# Mutating a minibinder against an avidin family protein from Methylorubrum

Target sequence: MRKPMFEGSWRNECGAEIHLLQYGEAISGTCTPSRAELVAPCRGRILVGSAEGELIGFVTSSSAPGTVTSWTGRLLQAPDLTKPEIYLVYHVVERVTNDLDISRSKEVGSAVFCKYE

Starting minibinder: QSFADKVEFFVDAVDDPEAQAFLREHGEDYRDLLEALYDLFQKNANASDDPEHLENVRKVVRITARIIYEEAAAQ

The predicted pose of the binder on its target:
């Protein structure tokens, strides 16, 4: 059976981790924050998504604090890379008490996750 | 598979006695979530006999069960 491109464990420079399972185009898994750094939006997440070749998209959610984060990106594989990397752009939406504050409670960022297992 | 068996699936994955006790005692409060996750993880486990894949499934189950416990404990 062909080994899925995204399956496995990935870590960013801050030590936050995503742990992906892949079956065909279906993506699932979980994510955890760094013990030392909480900059990455991976705290307490259940991960569901989809892949199309080297492209990937998934959503993570947490109830404490209440957040939903979208992630889209692609697998990076170049001759000068020793291990695969996923480049991701993310958009965090936080639970708010006033619908008019939605645009001000958002965070957009990017991260590179390197395969480590 | 009874719901009790599904709870034990998560209990067997997590190696923290406090999380295990929580799942056994309060699992019913999370029935819909745990049943959905059980079905998802069984589908993933059945997709391949590759030992590396099966270990990845176990790792994800363990982390998910721990997160459910930790989020409940934070409330």
């Amino acid at each position: 059976m062909r080994k899925p491109m995204f399956e496995g464990s990935w870590r960013n420079e801050c030590g936050a981790e995503i742990h992906l399972l892949q079956y065909g185009e279906a993506i699932s898994g979980t994510c955890t924050p760094s013990r030392a750094e909480l900059v990455a939006p991976c705290r307490g997440r259940i991960l569901v998504g989809s892949a199309e070749g080297e492209l990937i998209g998934f959503v993570t959610s947490s109830s404490a604090p209440g957040t939903v984060t979208s992630w889209t990106g692609r697998l990076l594989q170049a001759p000068d890379l020793t291990k695969p990397e996923i480049y991701l752009v993310y958009h965090v939406v936080e639970r708010v008490t006033n619908d008019l504050d939605i645009s001000r409670s958002k965070e957009v960022g990017s991260a590179v996750f390197c395969k480590y297992e | 598979q009874s719901f009790a068996d599904k709870v034990e699936f998560f209990v067997d994955a997590v190696d923290d006695p406090e999380a295990q006790a929580f799942l056994r005692e309060h699992g019913e409060d999370y029935r819909d979530l745990l049943e959905a996750l059980y079905d998802l993880f069984q589908k993933n486990a059945n997709a391949s006999d590759d030992p590396e894949h099966l270990e990845n499934v176990r790792k994800v189950v363990r982390i998910t069960a721990r997160i459910i416990y930790e989020e409940a404990a934070a409330q």

None of these binders was made or assayed, and every structure and binding effect described is a computed prediction.

## Helices 2 and 3

The first variant, Leu33Lys + Phe41Arg + Asn44Ala + Glu71Asp, was a likely improvement and became the current lead. On helix 3, position 71 traded hydrogen bonds with target Ser62 and Ser63 for salt bridges with target Arg43 and Arg45, while binder Thr64 gained a hydrogen bond to target Thr30. On helix 2, positions 41 and 44 left target Leu21, with Ala44 settling against target Tyr23. Binder Lys33 came near the like-charged target Arg45. The salt bridges may have outweighed that repulsion, but no single mutation could be credited.

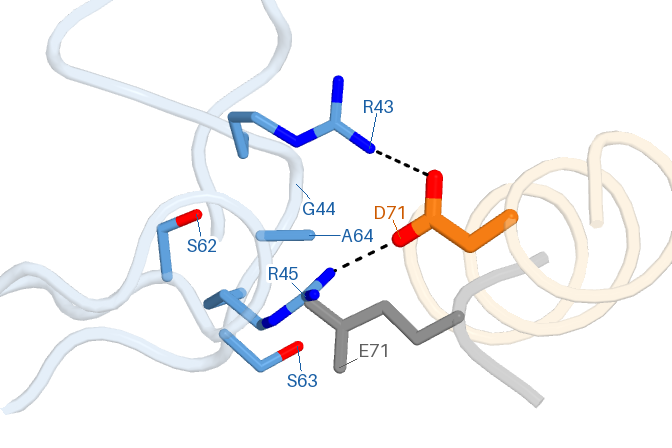
Glu71Asp near target Arg43, Arg45, Ser62 and Ser63, with the old side chain gray, the new one orange and target residues blue. Here and below, any dashes link polar atoms that lie close in one sampled model; the discussion ignores those that don't recur across predictions.

When it came to His53Asn, on helix 3, predicted binding got far worse. The histidine had lain against target Glu7 and formed a hydrogen bond with it, whereas the variant could not be placed reliably on the target. Asparagine can also donate hydrogen bonds, so the ring's reach and shape probably mattered too.

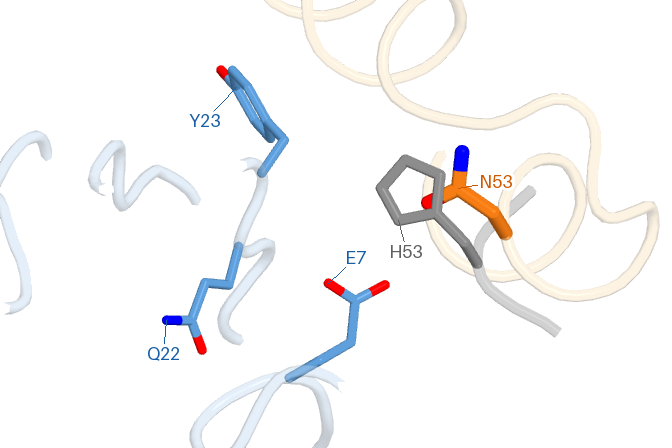
His53Asn laid onto the earlier design's pose, near target Glu7, Gln22 and Tyr23.

Given Ala44His, the variant was expected to surpass the current lead, and it took its place. Alanine had touched only target Tyr23, but histidine spanned target Leu21, Gln22 and Tyr23. A flat, partly polar ring plausibly suited this mixed stretch of strand. Binder Lys43, Lys59 and Thr64 gained contacts with target Tyr23, His19 and Ile46, respectively, and binder Lys33 was no longer close to target Arg45. Binder Asn56 lost its hydrogen bond to target Glu7, and binder Val57 slipped off target Leu21.

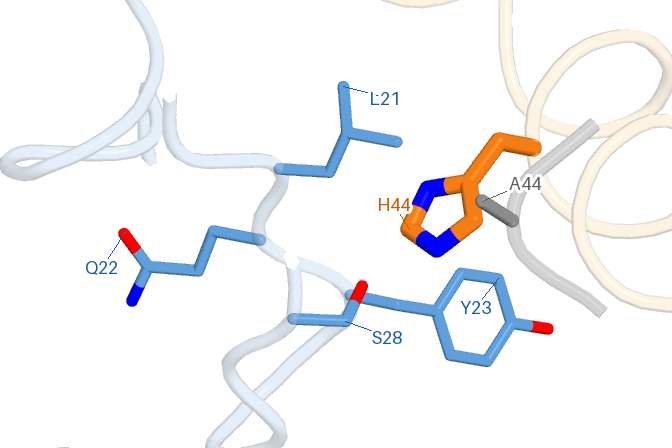
Ala44His beside target Leu21, Gln22, Tyr23 and Ser28.

Arg66Gln was a likely improvement and was carried into the current lead. Neither side chain at this helix 3 position made lasting contact with the target, although binder Val57 returned to target Leu21. The contacts offered little explanation, and any benefit was presumably indirect.

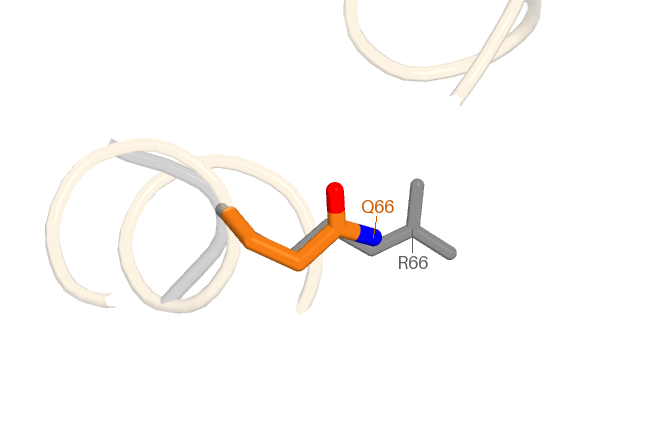
Arg66Gln, with no target residue close enough to be drawn.

## Position 71 and the rim

With Asp71Glu, predicted binding fell sharply, so the aspartate stayed. In the current lead, Asp71 only grazed target Arg43, its earlier salt bridges having faded. The longer glutamate reached target Ser62, Ser63 and Ala64, forming hydrogen bonds with both serines. Binder His44 and Thr64 also gained hydrogen bonds, to target Ser28 and Thr30. However, His44 lost target Gln22 and Tyr23, and binder Lys43 lost Tyr23 as well. The new bonds apparently came at the cost of more valuable contacts on helix 2.

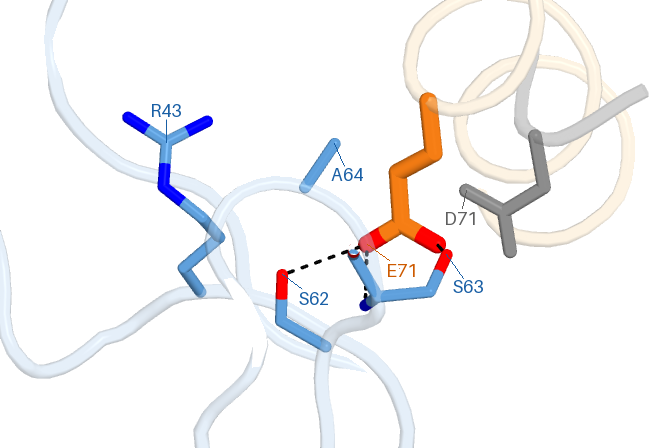
Asp71Glu near target Arg43, Ser62, Ser63 and Ala64.

The variant carrying Lys43Glu + Glu52Arg + Ile63Leu + Asp71Gln was expected to fall far short of the current lead. Glu43 lacked the lysine's contact with target Tyr23, and neutral Gln71 merely brushed target Cys42 and Gly44. Position 52 remained at the fringe of target Glu117, and Leu63 kept the isoleucine's contacts with target His19 and Thr30. Losing the tyrosine contact or the negative charge at 71 might have been responsible, but the effects could not be separated.

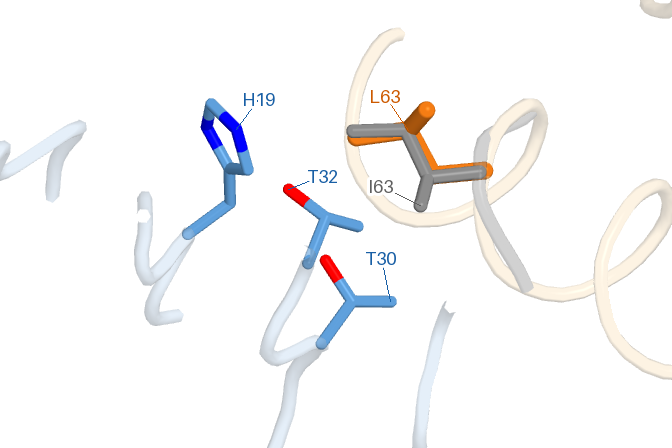
Ile63Leu beside target His19, Thr30 and Thr32.

## Position 53 and the target's Glu7 loop

Asp5Ser + His44Leu + His53Asp + Ile67Ala was likely a major setback, and no dependable complex was obtained. Binder Asp5, on helix 1, had lain outside the interface, but the other mutations all removed working side chains. His44 had covered target Leu21 to Tyr23, and Ile67 had nestled among target Thr30, Gly44, Arg45 and Ile46. Asp53 would also have put a negative charge beside target Glu7. Any of these could have contributed.

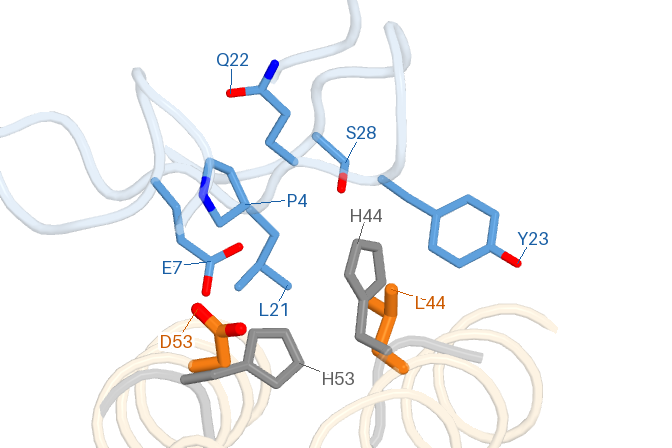
His44Leu and His53Asp laid onto the earlier design's pose, near target Glu7, Leu21, Gln22 and Tyr23.

As for His53Phe, predicted binding was much weaker, and the binder's position was again uncertain. Phenylalanine kept a flat ring but had no nitrogen with which to maintain the hydrogen bond to target Glu7. Taken with the asparagine result, this suggested that the site needed shape and polarity together.

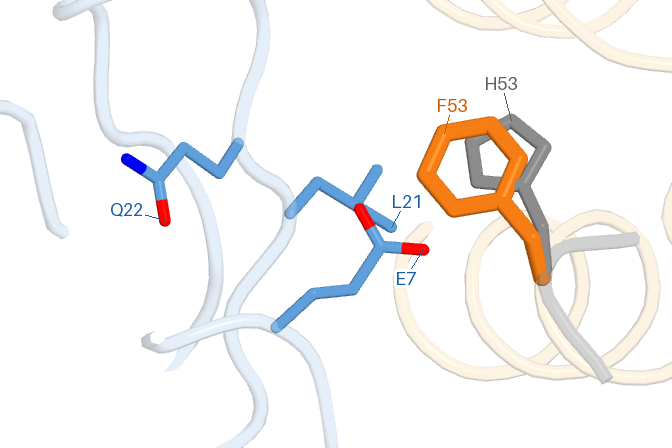
His53Phe laid onto the earlier design's pose, near target Glu7, Leu21 and Gln22.

Given His53Lys, the variant was expected to trail the current lead by a wide margin. Lysine replaced the histidine's hydrogen bond with a salt bridge to target Glu7 and also bonded to the backbone of target Gln22. These favorable-looking contacts did not explain the result. One possibility was that a flexible, charged chain paid more to become ordered and shed water than the compact ring did.

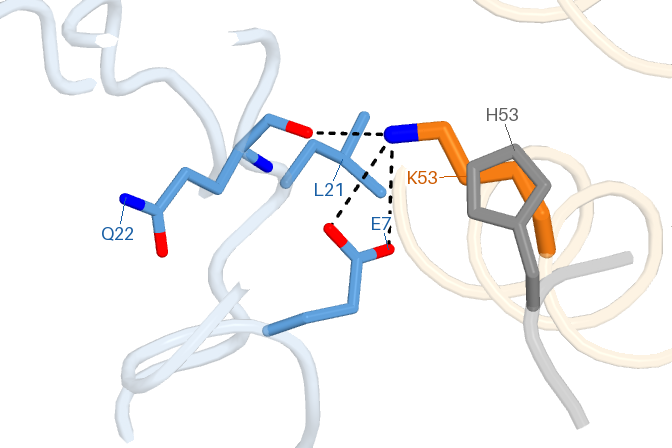
His53Lys near target Glu7, Leu21 and Gln22.

Leu40Val + His53Glu + Ile67Ala + Glu70Asn was probably a severe setback, with no trustworthy placement on the target. Binder Leu40 and Glu70 had made only glancing contact with target Ser28 and Arg43, respectively. The likelier causes were Glu53, which would have faced the like-charged target Glu7, and Ala67, which was too small to fill the isoleucine's space by target Thr30 and Ile46. Their shares were unknown.

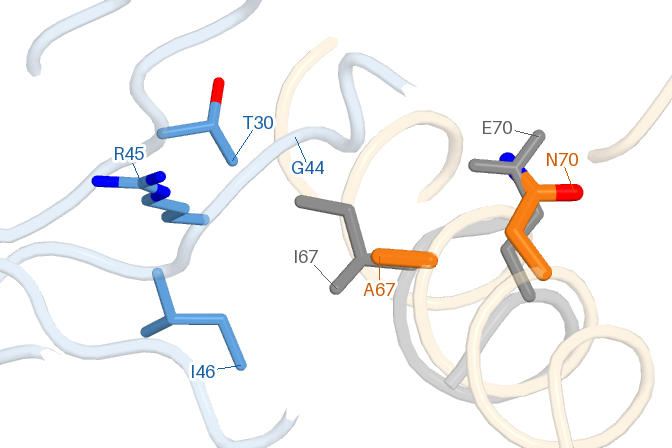
Ile67Ala and Glu70Asn laid onto the earlier design's pose, near target Thr30, Gly44, Arg45 and Ile46.

## Side chains around target Tyr23 and Ile46

When it came to Ala47Val, predicted binding stayed about where it was, and the current lead was retained. Both residues at this helix 2 position rested against target Tyr23, while binder Val57 lost touch with target Leu21. The site seemed to have room for a slightly larger nonpolar group without rewarding it.

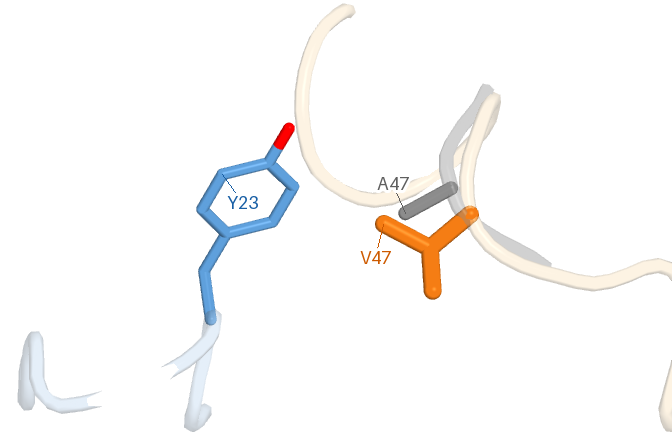
Ala47Val beside target Tyr23.

The Lys43Leu variant was expected to bind far less well than the current lead. Lysine had lain against target Tyr23, but leucine made no persistent contact, and neighboring binder His44 lost target Gln22 and Tyr23. Binder Ile67 also left target Thr30, and a salt bridge from binder Asp71 to target Arg45 did not compensate. A long chain with a positive tip can lie along an aromatic ring, which may be why lysine served better than the more hydrophobic leucine.

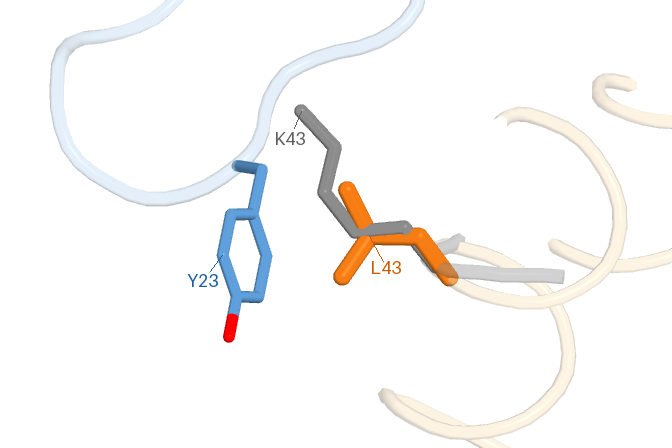
Lys43Leu beside target Tyr23.

Ile67Leu was likely a large step backward. Isoleucine had fitted among target Thr30, Gly44, Arg45 and Ile46, whereas its isomer kept only Gly44 and reached toward target Thr32. Binder Leu37 picked up target Ile46, but binder Lys33 again approached target Arg45. Binder His44 exchanged target Gln22 and Tyr23 for a hydrogen bond to Ser28, and binder Lys43 also left Tyr23. Moving a single branch point appeared to have unsettled both helices.

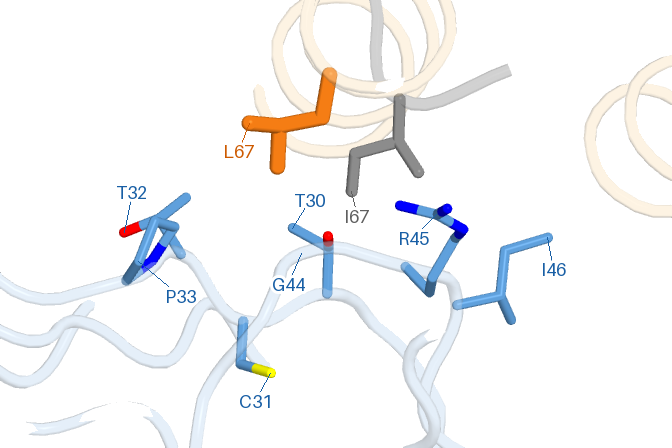
Ile67Leu among target Thr30, Thr32, Gly44, Arg45 and Ile46.

## The face over the target's strands

With Glu52Asp + Lys59Thr + Val60Pro + Ile63Thr, predicted binding dropped steeply, and no reliable arrangement emerged. Binder Glu52 had been marginal, but Lys59 had lain on target His19, with a hydrogen bond to target Ser9 and a salt bridge to target Glu117. Binder Val60 and Ile63 had together covered target His19, Leu21, Gly29 and Thr30. The threonines offered less reach and less nonpolar surface, and proline could have distorted helix 3, so several causes were plausible.

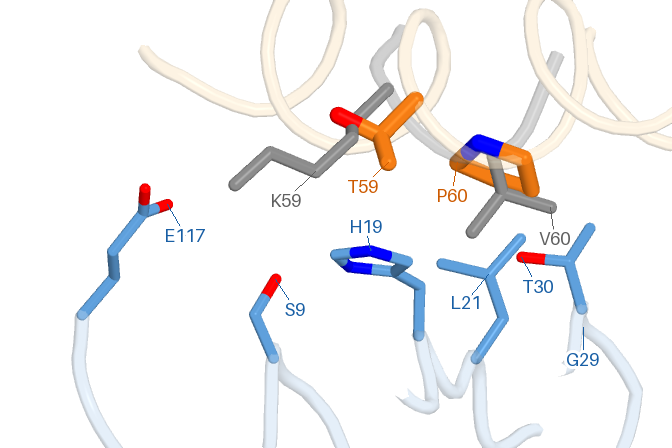
Val60Pro and Lys59Thr laid onto the earlier design's pose, near target Ser9, His19, Leu21, Gly29, Thr30 and Glu117.

Given His44Ile, the variant was expected to fall well below the current lead. Isoleucine held on to target Leu21 but not to Gln22 or Tyr23, and binder Ile67 lost target Ile46. As with alanine, a nonpolar side chain covered only part of the patch, supporting the idea that histidine's broad, polar ring fitted it better.

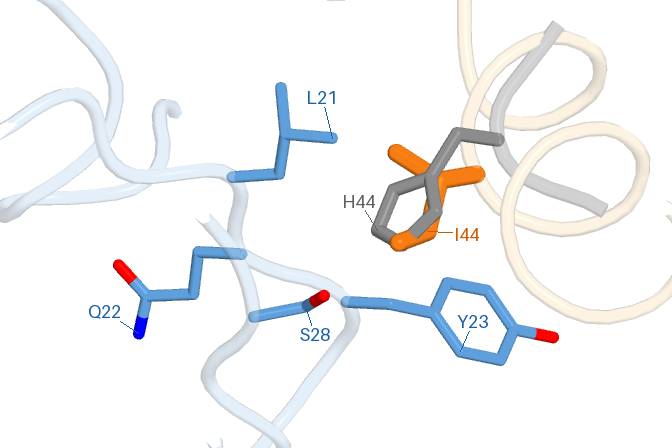
His44Ile beside target Leu21, Gln22, Tyr23 and Ser28.

Asn56Ser was likely a wash and was not adopted. On helix 3, asparagine had leaned on target Glu7, whereas serine only skimmed target Glu7, Gly8 and Leu21. Binder Val57 lost target Leu21, and binder Lys59 lost its salt bridge to target Glu117. Those contacts therefore seemed dispensable, at least in this setting.

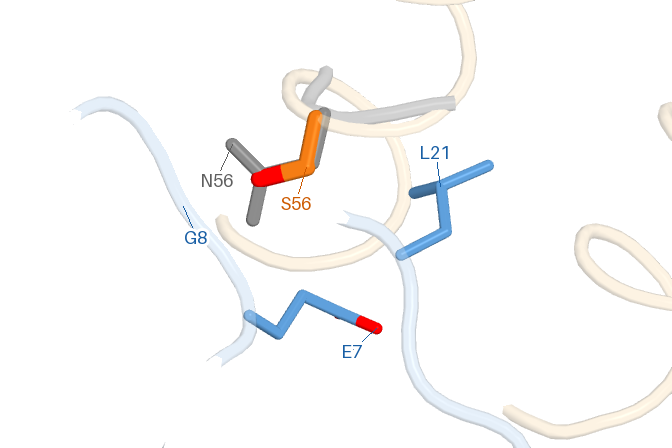
Asn56Ser near target Glu7, Gly8 and Leu21.

For Gly27Ala + Lys43Arg + Ile63Leu + Thr64Ala, predicted binding got worse, though not drastically. Binder position 27 stayed out of the interface, and the other new residues kept the old partners: binder Arg43 with target Tyr23, Leu63 with target His19 and Thr30, and Ala64 with target Ile46. Binder His53 even added contact with target Glu7. The contacts thus left the decline unexplained, although small differences in fit might have accumulated.

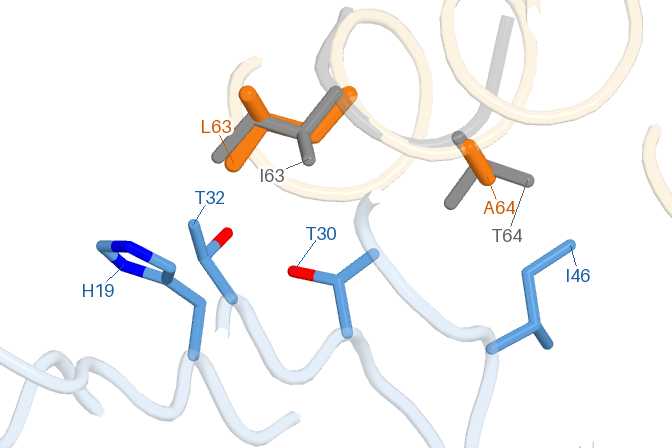
Ile63Leu and Thr64Ala near target His19, Thr30, Thr32 and Ile46.

The variant with Leu40Trp + Glu52Asn + Lys59Tyr + Glu70Ile was expected to be far weaker than the current lead, and it sat differently on the target. Trp40 occupied target His19, Leu21 and Thr30, which helix 3 had covered. Tyr59 gave up target Ser9, His19 and Glu117 for Arg45, Asn52 formed a hydrogen bond with target Ser63, and Ile70 made no lasting contact. The bulky rings may have forced the rearrangement, but neither was examined alone.

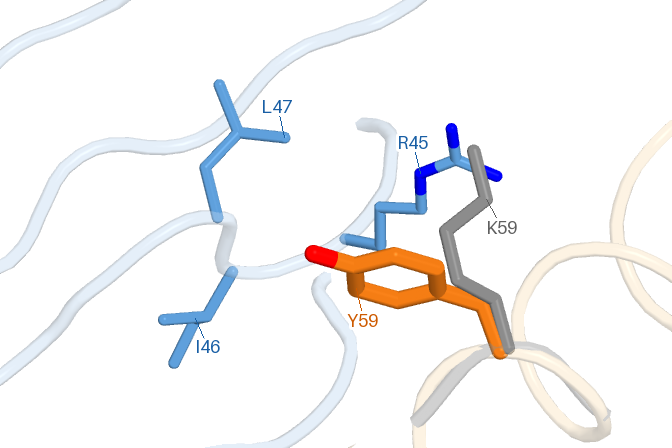
Lys59Tyr with the old binder laid onto the new pose, near target Arg45, Ile46 and Leu47.

## What the target asked of a binder

The best design overall was the lead established by Arg66Gln. It differed from the start by Leu33Lys + Phe41Arg + Asn44His + Arg66Gln + Glu71Asp, had a confidently modelled interface and was predicted to bind far better.

Its sequence was: QSFADKVEFFVDAVDDPEAQAFLREHGEDYRDKLEALYDLRQKHANASDDPEHLENVRKVVRITAQIIYEDAAAQ

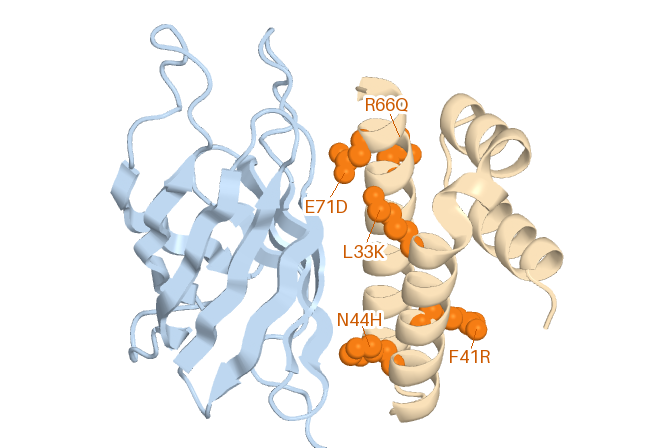
The whole final complex, with the target pale blue, the binder pale orange and side chains that differ from the start as orange spheres.

On helix 2, the predictions favored a long, positive lysine at 43 against target Tyr23, a histidine at 44 across target Leu21 to Tyr23, and a small nonpolar residue at 47. Several much weaker predicted binders had lost the contacts of positions 43 and 44 with that tyrosine, even when the mutation lay on the other helix.

On helix 3, they favored histidine at 53 facing target Glu7, where no replacement succeeded, and isoleucine at 67 between target Thr30 and Ile46. Between these, Lys59, Val60, Ile63 and Thr64 covered the target's strands with largely nonpolar surface, although they were changed only in groups. Position 56 tolerated a smaller polar residue. At the edge, glutamine was preferred to arginine at 66, and aspartate to glutamate at 71.

The predictions argued against aliphatic replacements at 43 and 44 and against altered branching at 67. Less directly, they disfavored acids facing target Glu7, proline within helix 3 and large aromatics at 40 and 59. Above all, they did not reward extra hydrogen bonds or salt bridges that came at the expense of the fit over the target's strands.